# Mutations in a nanobody designed against D,D-heptose 1,7-bisphosphate phosphatase

The target is D,D-heptose 1,7-bisphosphate phosphatase from unclassified Elusimicrobiota.

Target sequence: MTRLQARRRAVFLDRDGVLVREVDYLGHVDRLAVMPGAAAAMKALRAAGFKVVVATNQSGVARGYFSLNRLREIHRELKRRLARSGAKWDALYFSPHGPDSGHSWRKPGIGMLQAACRRFRLDLRACYFIGDSTADVLCARRAGCVPVLVRTGKGGRDGKYRARPEKTCRDLAAAARWILAREKTRHKWV

Starting nanobody, numbered sequentially along the chain: EVQLLESGGGEVQPGGSLRLSCAASGFTLGSSAVSWYRQAPGKQREWVSVIFYGGLTFYAESVKGRFTISRDNAKNTLYLQMSSLRAEDTAVYYCAKGDGGNVLEADYWGQGTLVTVKP

Computed backbone of the complex, before any changes:
Amino acid sequence: MTRLQARRRAVFLDRDGVLVREVDYLGHVDRLAVMPGAAAAMKALRAAGFKVVVATNQSGVARGYFSLNRLREIHRELKRRLARSGAKWDALYFSPHGPDSGHSWRKPGIGMLQAACRRFRLDLRACYFIGDSTADVLCARRAGCVPVLVRTGKGGRDGKYRARPEKTCRDLAAAARWILAREKTRHKWV
Amino acid sequence: EVQLLESGGGEVQPGGSLRLSCAASGFTLGSSAVSWYRQAPGKQREWVSVIFYGGLTFYAESVKGRFTISRDNAKNTLYLQMSSLRAEDTAVYYCAKGDGGNVLEADYWGQGTLVTVKP
């Protein structure tokens, strides 16, 4: 069981304000900017045996602000830019649903995390979620993941939900370092 | 295991209609985002339509207003109703599913069903 736990773990990442610079409804590749240190953080997490899974709310699709094809183009270009630095995700999930849909797929609903759990046979209690919003923190708590808040993007100041993170870090790079350090400590005592 | 089995392809005259079916097994269709793709001879496979959780649908511009995606959760079957068919709609049509609802990178494909619109 202990040897299999590292293989059944993931780090979930929000896209906006975590992996890429926060903009209002990213609808064109010209505005796509990978955050400093993000690629290296992803590589370190994967090297440590974590699946790296992007989980993002993209209500701009349902609102008609950009097409589904445009979103696909943005994600292909993001994947390509990360690959130039040797970084990759194991999966990307998005919710096209509007903010008031109530649909379980849209964060703070846990549908995307449940899908990743089925796909990678995860133990969600051994997973982390790195996000910039209270919706991300609440999503992690509901799924039983360890919530890590970053100060980039919304920085937890969106004001939408009441949920406490396990740790607040400056950015994705700092969050990844904290996770890796925490895993070493947990293995010593478990 | 996930399986997708397309049917309903055939020959049709321009302006005609055809309904494709995709029988799904190994997952609950209504809890996934599922898509139709097509591949015309000598061309790359292209996305046609998707239906998401809660019934939200999207279409490629080339088929908007002519094709309708739907599903029957009781039969675990996906449909593509095609009308006002044109010669450029001739293709092998595939249903597809990403693992856990990831529509951007389909992980599971059917074998395809051929639709031929006569010139």
């Amino acid at each position: 069981m202990t040897r299999l736990q590292a293989r059944r773990r993931a780090v979930f990442l929000d896209r906006d304000g975590v992996l890429v610079r926060e903009v209002d409804y990213l609808g064109h590749v010209d505005r796509l900017a990978v955050m400093p240190g993000a690629a290296a953080a992803m590589k370190a997490l994967r090297a440590a045996g974590f699946k790296v899974v992007v989980a993002t709310n993209q209500s701009g699709v349902a609102r008609g602000y950009f097409s589904l094809n445009r979103l696909r183009e943005i994600h292909r270009e993001l994947k390509r830019r990360l690959a130039r630095s040797g970084a990759k995700w194991d999966a990307l999930y998005f919710s096209p649903h509007g903010p008031d849909s109530g649909h379980s797929w849209r964060k703070p609903g846990i549908g995307m995390l449940q899908a990743a759990c089925r796909r990678f046979r995860l133990d969600l209690r051994a997973c982390y979620f790195i996000g910039d919003s209270t919706a991300d923190v609440l999503c992690a708590r509901r799924a039983g993941c360890v919530p890590v808040l970053v100060r980039t993007g919304k920085g937890g100041r969106d004001g939408k939900y009441r949920a406490r993170p396990e740790k607040t870090c400056r950015d994705l790079a700092a969050a990844a370092r904290w996770i890796l350090a925490r895993e070493k400590t947990r293995h010593k005592w478990v | 295991e996930v399986q997708l089995l397309e049917s309903g392809g055939g020959e049709v005259q321009p302006g005609g209609s055809l309904r494709l079916s995709c029988a799904a097994s190994g997952f609950t269709l209504g809890s996934s985002a599922v898509s139709w793709y097509r591949q015309a001879p000598g061309k790359q496979r292209e996305w046609v339509s998707v239906i998401f959780y809660g019934g939200l649908t999207f279409y490629a511009e080339s088929v908007k207003g002519r094709f309708t995606i739907s599903r029957d959760n009781a039969k675990n079957t996906l449909y593509l109703q095609m009308s006002s068919l044109r010669a450029e709609d001739t293709a092998v049509y595939y249903c597809a599913k990403g693992d856990g609802g990831n529509v951007l990178e389909a992980d599971y494909w059917g074998q395809g069903t051929l639709v031929t619109v006569k010139p």

Every structure and every effect on binding described here comes from computation, not from experiment.

1. G54L puts a branched, nonpolar side chain on Gly54 in the binder's CDR2. The starting design has no reliable placement on the target, so the glycine has no assignable contacts. The variant ranks lower and is dropped. Its placement is also uncertain, which leaves the loss unexplained.

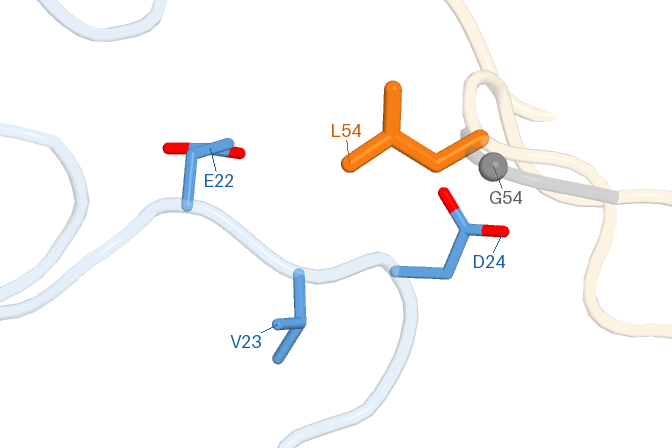
G54L near target Glu22, Val23 and Asp24, with the earlier binder laid onto the new pose, the old residue gray, the new one orange and target residues blue. Here and below, any dashes link polar atoms that lie close in one sampled model; the description keeps to bonds found in a majority of the models.

2. F58Y, D99E and L104Y together add a hydroxyl in CDR2, lengthen an acidic side chain in CDR3 and make a CDR3 leucine aromatic. None of the original residues has a known partner. The combination is predicted to weaken binding and is not kept. No dependable pose emerges, and the three effects cannot be separated.

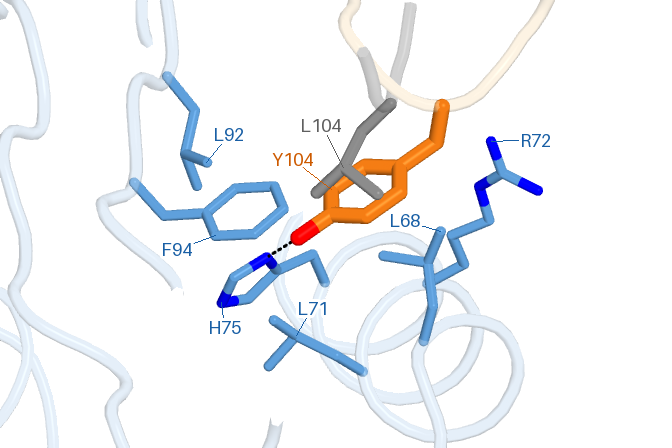
L104Y with target Leu68, Leu71, Arg72, His75, Leu92 and Phe94.

3. S32Y replaces a small polar CDR1 residue, whose contacts are undefined, with a large aromatic one. The ranking is about the same, and the starting design stays. The added ring does not settle the binder on any site.

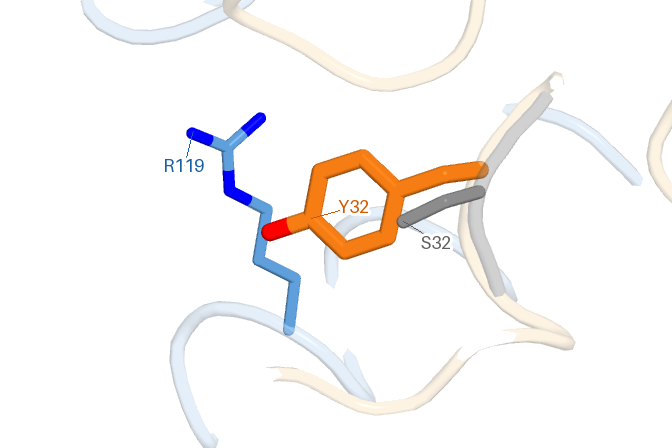
S32Y beside target Arg119, with the earlier binder superposed on the new pose.

4. G54S gives binder Gly54, which has no established partner, a small side chain bearing a hydroxyl. The mutation is expected to hurt and is discarded. The pose remains too uncertain to show why.

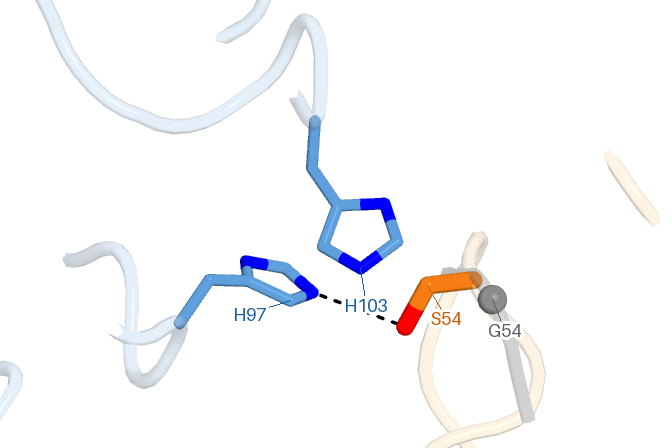
G54S with target His97 and His103.

5. F52A, N102D and L104I remove a ring from CDR2, add a negative charge to CDR3 and shift the branch point of a CDR3 side chain. The old residues have no trustworthy contacts. This variant is expected to be a weaker binder, so none of its mutations is retained. It too lacks a clear placement, and no single change can be blamed.

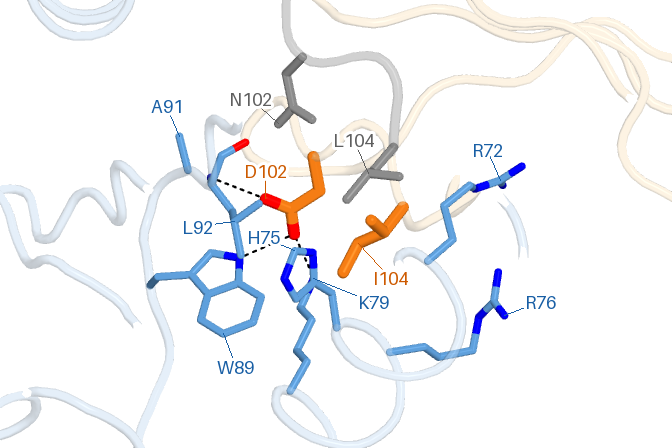
L104I and N102D with target residues including Arg72, His75, Arg76, Lys79 and Leu92.

6. G54Y places a phenol ring at binder Gly54, still without defined contacts. It ranks below the starting design, which is retained, and yields no reliable pose. Leucine, serine and tyrosine differ widely yet all fare worse here, suggesting that the loop needs a backbone shape that glycine adopts most easily.

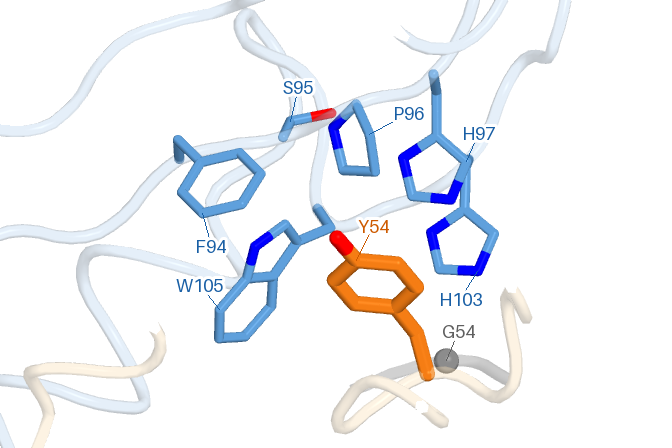
G54Y with target Phe94, Pro96, His97, His103 and Trp105, the earlier binder overlaid on the new pose.

7. Y53P exchanges Tyr53 of CDR2, which has no assignable partner, for proline. The mutation is predicted to strengthen binding greatly, and the variant becomes the best design so far. The binder now has a defined pose, in which the backbone of Pro53 hydrogen-bonds to target His97 and His103 while its ring rests against target Trp105. Proline restricts backbone rotation, so it may hold CDR2 in a shape that fits this target loop. Removal of the bulky tyrosine may also allow a closer approach.

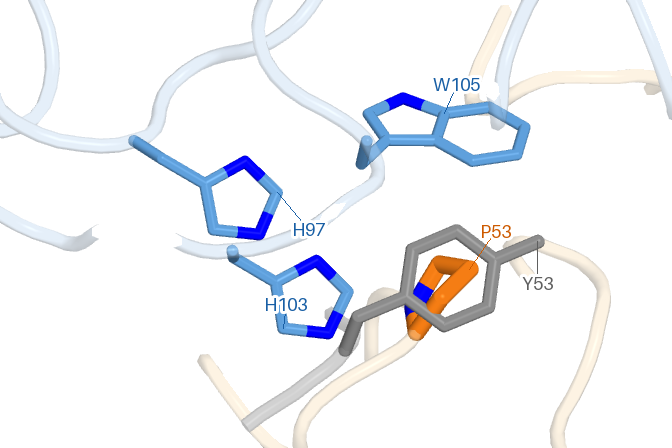
Y53P with target His97, His103 and Trp105.

8. S31D, made on the design carrying Y53P, adds a carboxylate to CDR1, where the backbone of Ser31 hydrogen-bonds to target Arg118. Predicted binding is essentially unchanged, and serine stays. Asp31 lies against this helical arginine and forms a salt bridge with it, but the backbone hydrogen bond is gone. One polar interaction probably just substitutes for another.

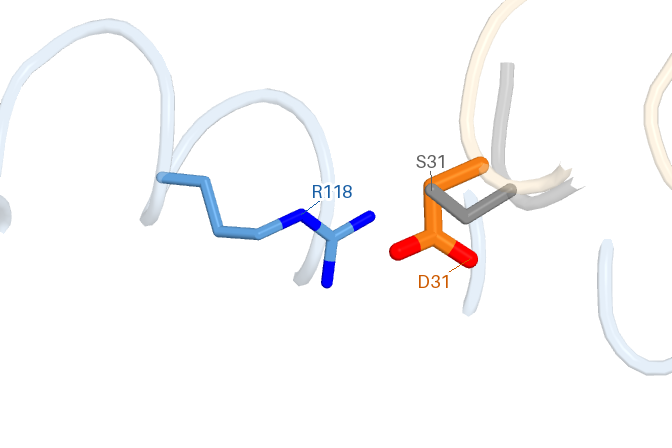
S31D beside target Arg118.

9. F52L, F58Y and G100D alter two binder loops at once. Phe52 packs against target Phe94 and Pro96, Phe58 covers target Val61, Leu68 and Pro96, and Gly100 grazes target Tyr93 and Phe94. The variant ranks far lower and is rejected. The binder no longer has a dependable pose. A lost ring, a hydroxyl on a nonpolar patch and a charge next to aromatic residues are all plausible causes, but their shares cannot be told apart.

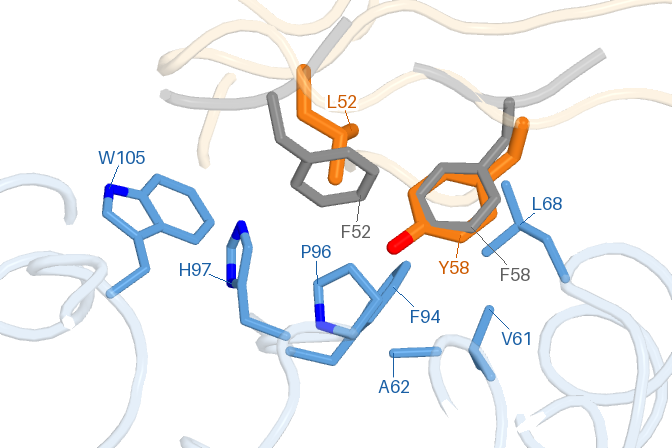
F58Y and F52L with target residues including Val61, Leu68, Phe94 and Pro96.

10. F52M substitutes a flexible thioether for the binder ring that lies on target Phe94 and Pro96. The change is expected to hurt, and phenylalanine is kept. Met52 reaches target Pro96 but not Phe94, and binder Leu56 also loses its contact with that proline. Nonpolar character alone appears insufficient, perhaps because a flat, rigid ring both spans the two target residues and supports the neighbouring packing.

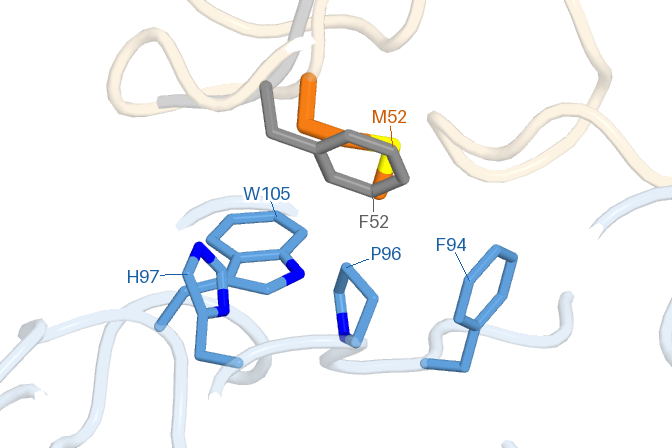
F52M with target Phe94, Pro96, His97 and Trp105.

11. F52W enlarges the same binder ring over target Phe94 and Pro96. Weaker binding is predicted, so Phe52 again remains. Trp52 keeps both partners and adds target Leu68, His97 and Trp105, while binder Leu104 gains contact with target Phe94. These extra contacts do not explain the decline. Taken with the methionine result, it suggests a site matched to the size and shape of phenylalanine, where an indole may fit only with strain.

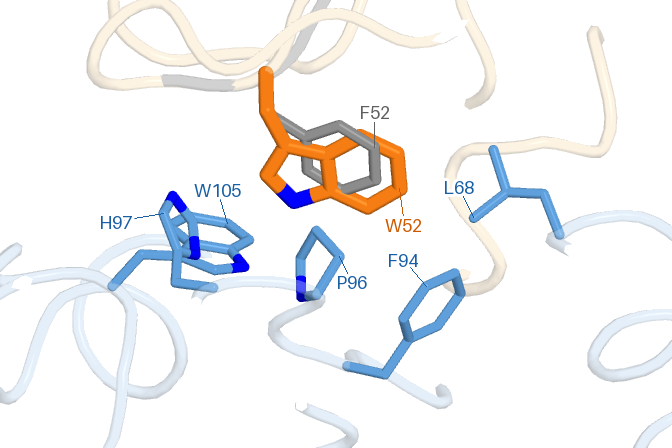
F52W with target Leu68, Phe94, Pro96, His97 and Trp105.

12. L104F introduces an aromatic ring in CDR3, where Leu104 leans on target Arg76. The variant ranks level with the best design so far and is not adopted. Phe104 lies against target Arg72 instead. Arginine offers both a hydrocarbon stem and a flat charged group for packing, and trading one arginine for another seems to be an even exchange.

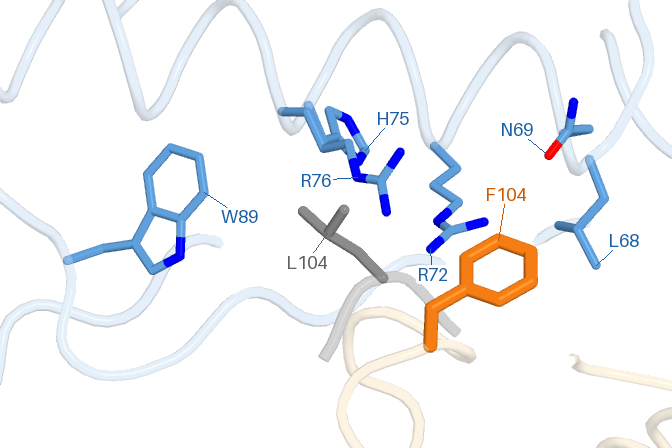
L104F with target Leu68, Asn69, Arg72, His75, Arg76 and Trp89.

13. D107L removes the charge from Asp107 of CDR3, which forms a salt bridge with target Arg119. Little effect on binding is expected, and the aspartate stays. Leu107 packs against the same arginine, and binder Asp99 gains a hydrogen bond to target Tyr93. Either these contacts make up for the salt bridge or it contributes little, as is common for ion pairs exposed to water.

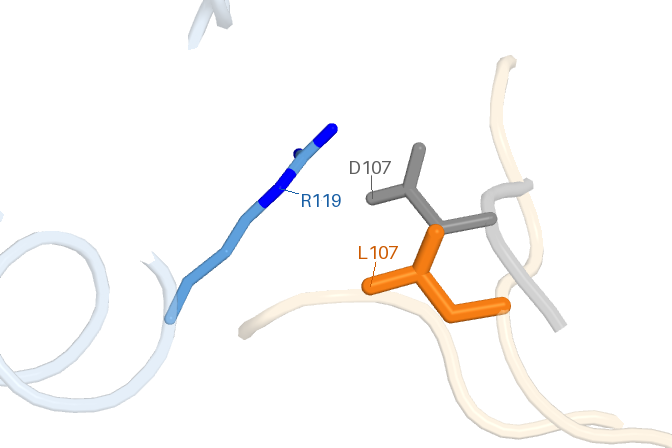
D107L beside target Arg119.

14. N102L makes a polar CDR3 position nonpolar. The original Asn102 only brushes target Leu92 and Phe94. The ranking hardly moves, and the mutation is left out. Leu102 makes no lasting contact with the target, although binder Asp107 now also packs against target Arg119. A hydrophobic side chain presumably brings no benefit without a surface to cover.

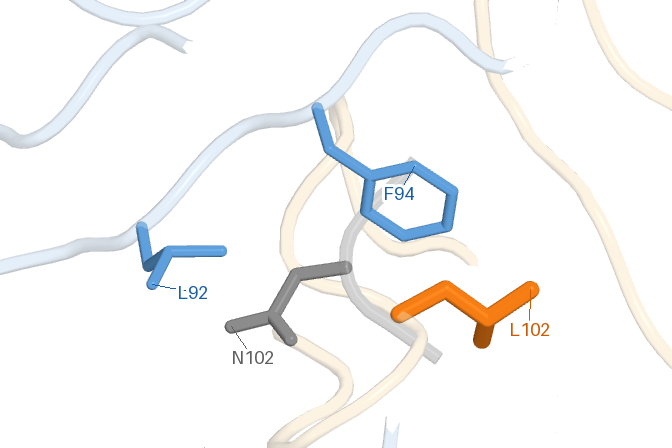
N102L with target Leu92 and Phe94.

15. N102T puts a compact, branched polar residue in place of binder Asn102, at the fringe of target Leu92 and Phe94. Predicted binding is much the same, so the best design so far is unchanged. Thr102 touches the same two strand residues just as lightly. The similar results for asparagine, leucine and threonine suggest that this side chain carries little of the interface.

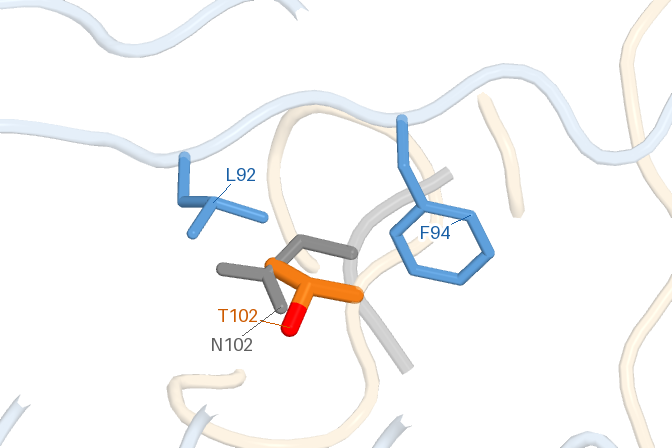
N102T with target Leu92 and Phe94.

16. A33I, N102D and L104F combine one CDR1 mutation with two in CDR3. Beforehand, Ala33 has no persistent target contact, Asn102 skims target Leu92 and Phe94, and Leu104 rests on target Arg76. The variant is expected to be a stronger binder, and all three mutations join Y53P in the best design so far. Ile33 reaches target Trp105, Asp102 lightly touches target Leu92, and Phe104 packs against Leu68 and Arg72 on a target helix. Binder Gly101 also gains a backbone-to-backbone hydrogen bond with target Leu92. Fuller nonpolar packing and this link to the target strand could both contribute. L104F alone is neutral in variant 12, so the gain probably involves the other mutations or their combination, but no variant isolates its source.

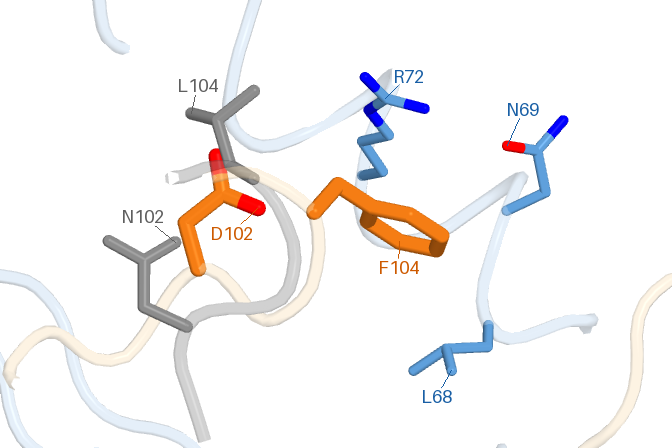
L104F and N102D with target Leu68, Asn69 and Arg72, the earlier binder laid onto the new pose.

17. V103P places proline in CDR3 at Val103, which contacts target Leu68. The mutation is expected to help and is carried into the best design so far. Binder Pro103 packs against Phe94 of the target strand instead. Proline rings often sit well on aromatic faces, and the stiffer backbone may also steady the segment between binder Gly101 and Phe104. Target Leu68 remains covered by other binder residues, which may make the valine contact dispensable.

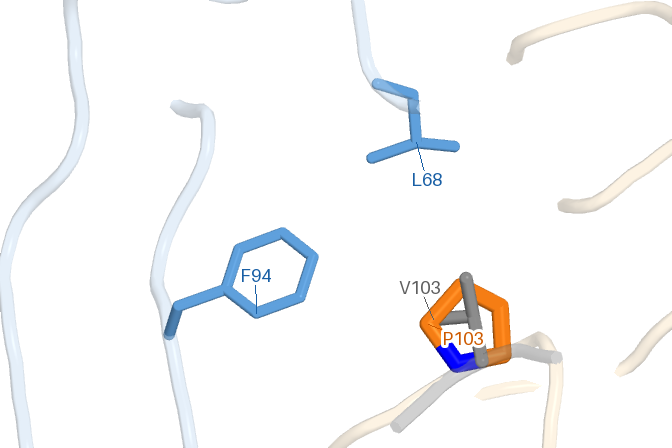
V103P with target Leu68 and Phe94.

18. D99E lengthens Asp99 of CDR3 by one methylene group. The aspartate lies against target Arg119 and hydrogen-bonds through its backbone to target Tyr93. The variant ranks about the same and is not taken forward. Glu99 keeps both interactions, consistent with a backbone bond and a packing contact that are insensitive to this small change in reach.

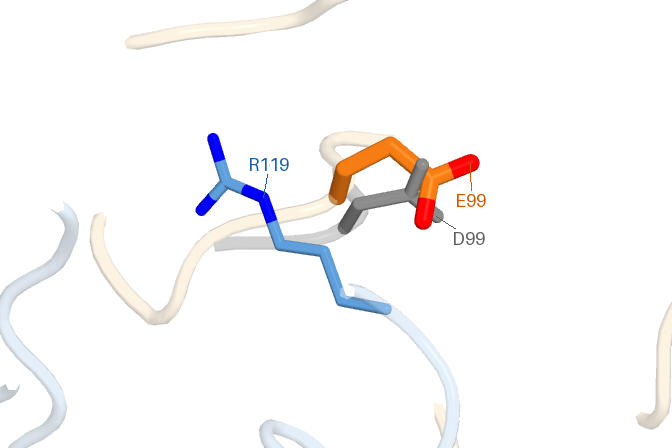
D99E beside target Arg119.

The best design overall is variant 17, which carries A33I, Y53P, N102D, V103P and L104F. It ranks far higher than the starting design, and its interface is predicted with moderate confidence.

Final sequence: EVQLLESGGGEVQPGGSLRLSCAASGFTLGSSIVSWYRQAPGKQREWVSVIFPGGLTFYAESVKGRFTISRDNAKNTLYLQMSSLRAEDTAVYYCAKGDGGDPFEADYWGQGTLVTVKP

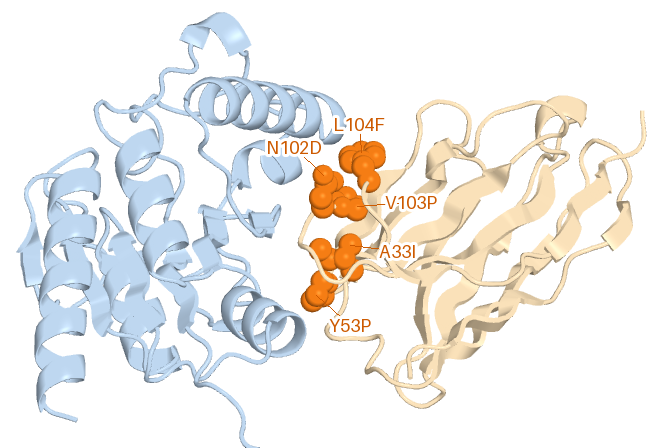
The whole final complex, with the target pale blue, the binder pale orange and the side chains that differ from the start as orange spheres.

The predictions favor a binder that covers a largely nonpolar target surface made of Val61, Leu68, Phe94, Pro96 and Trp105, and that adds hydrogen bonds from its own backbone. In CDR2, they favor proline at position 53, the mutation with the largest predicted gain, set against target Trp105 and bonded to target His97. Next to it they favor glycine at 54, whose backbone bonds to target His103 in the final model, although its replacements were tried only before a pose was defined. Phenylalanine is preferred at binder position 52, over target Phe94 and Pro96. Binder Leu56 on target Pro96 and His97, binder Phe58 on target Val61, Leu68 and Pro96, and framework Trp47 on target Leu68 extend this packing, though none was changed alone.

In CDR3, the predictions favor proline at 103 against target Phe94, with backbone hydrogen bonds from binder Asp99 and Gly101 to target Tyr93 and Leu92, respectively. Nonpolar side chains at binder position 33, facing target Trp105, and at 104, facing target Leu68 and Arg72, are favored as part of a set that includes Asp102.

Adding or removing a salt bridge to target Arg118 or Arg119 makes little predicted difference, as do the single changes at binder position 102. The changes to avoid are a side chain at binder position 54, methionine or tryptophan at 52, and the combination of F52L, F58Y and G100D. Overall, the predictions appear to favor well-shaped loops and closely fitting side chains over added bulk or charge.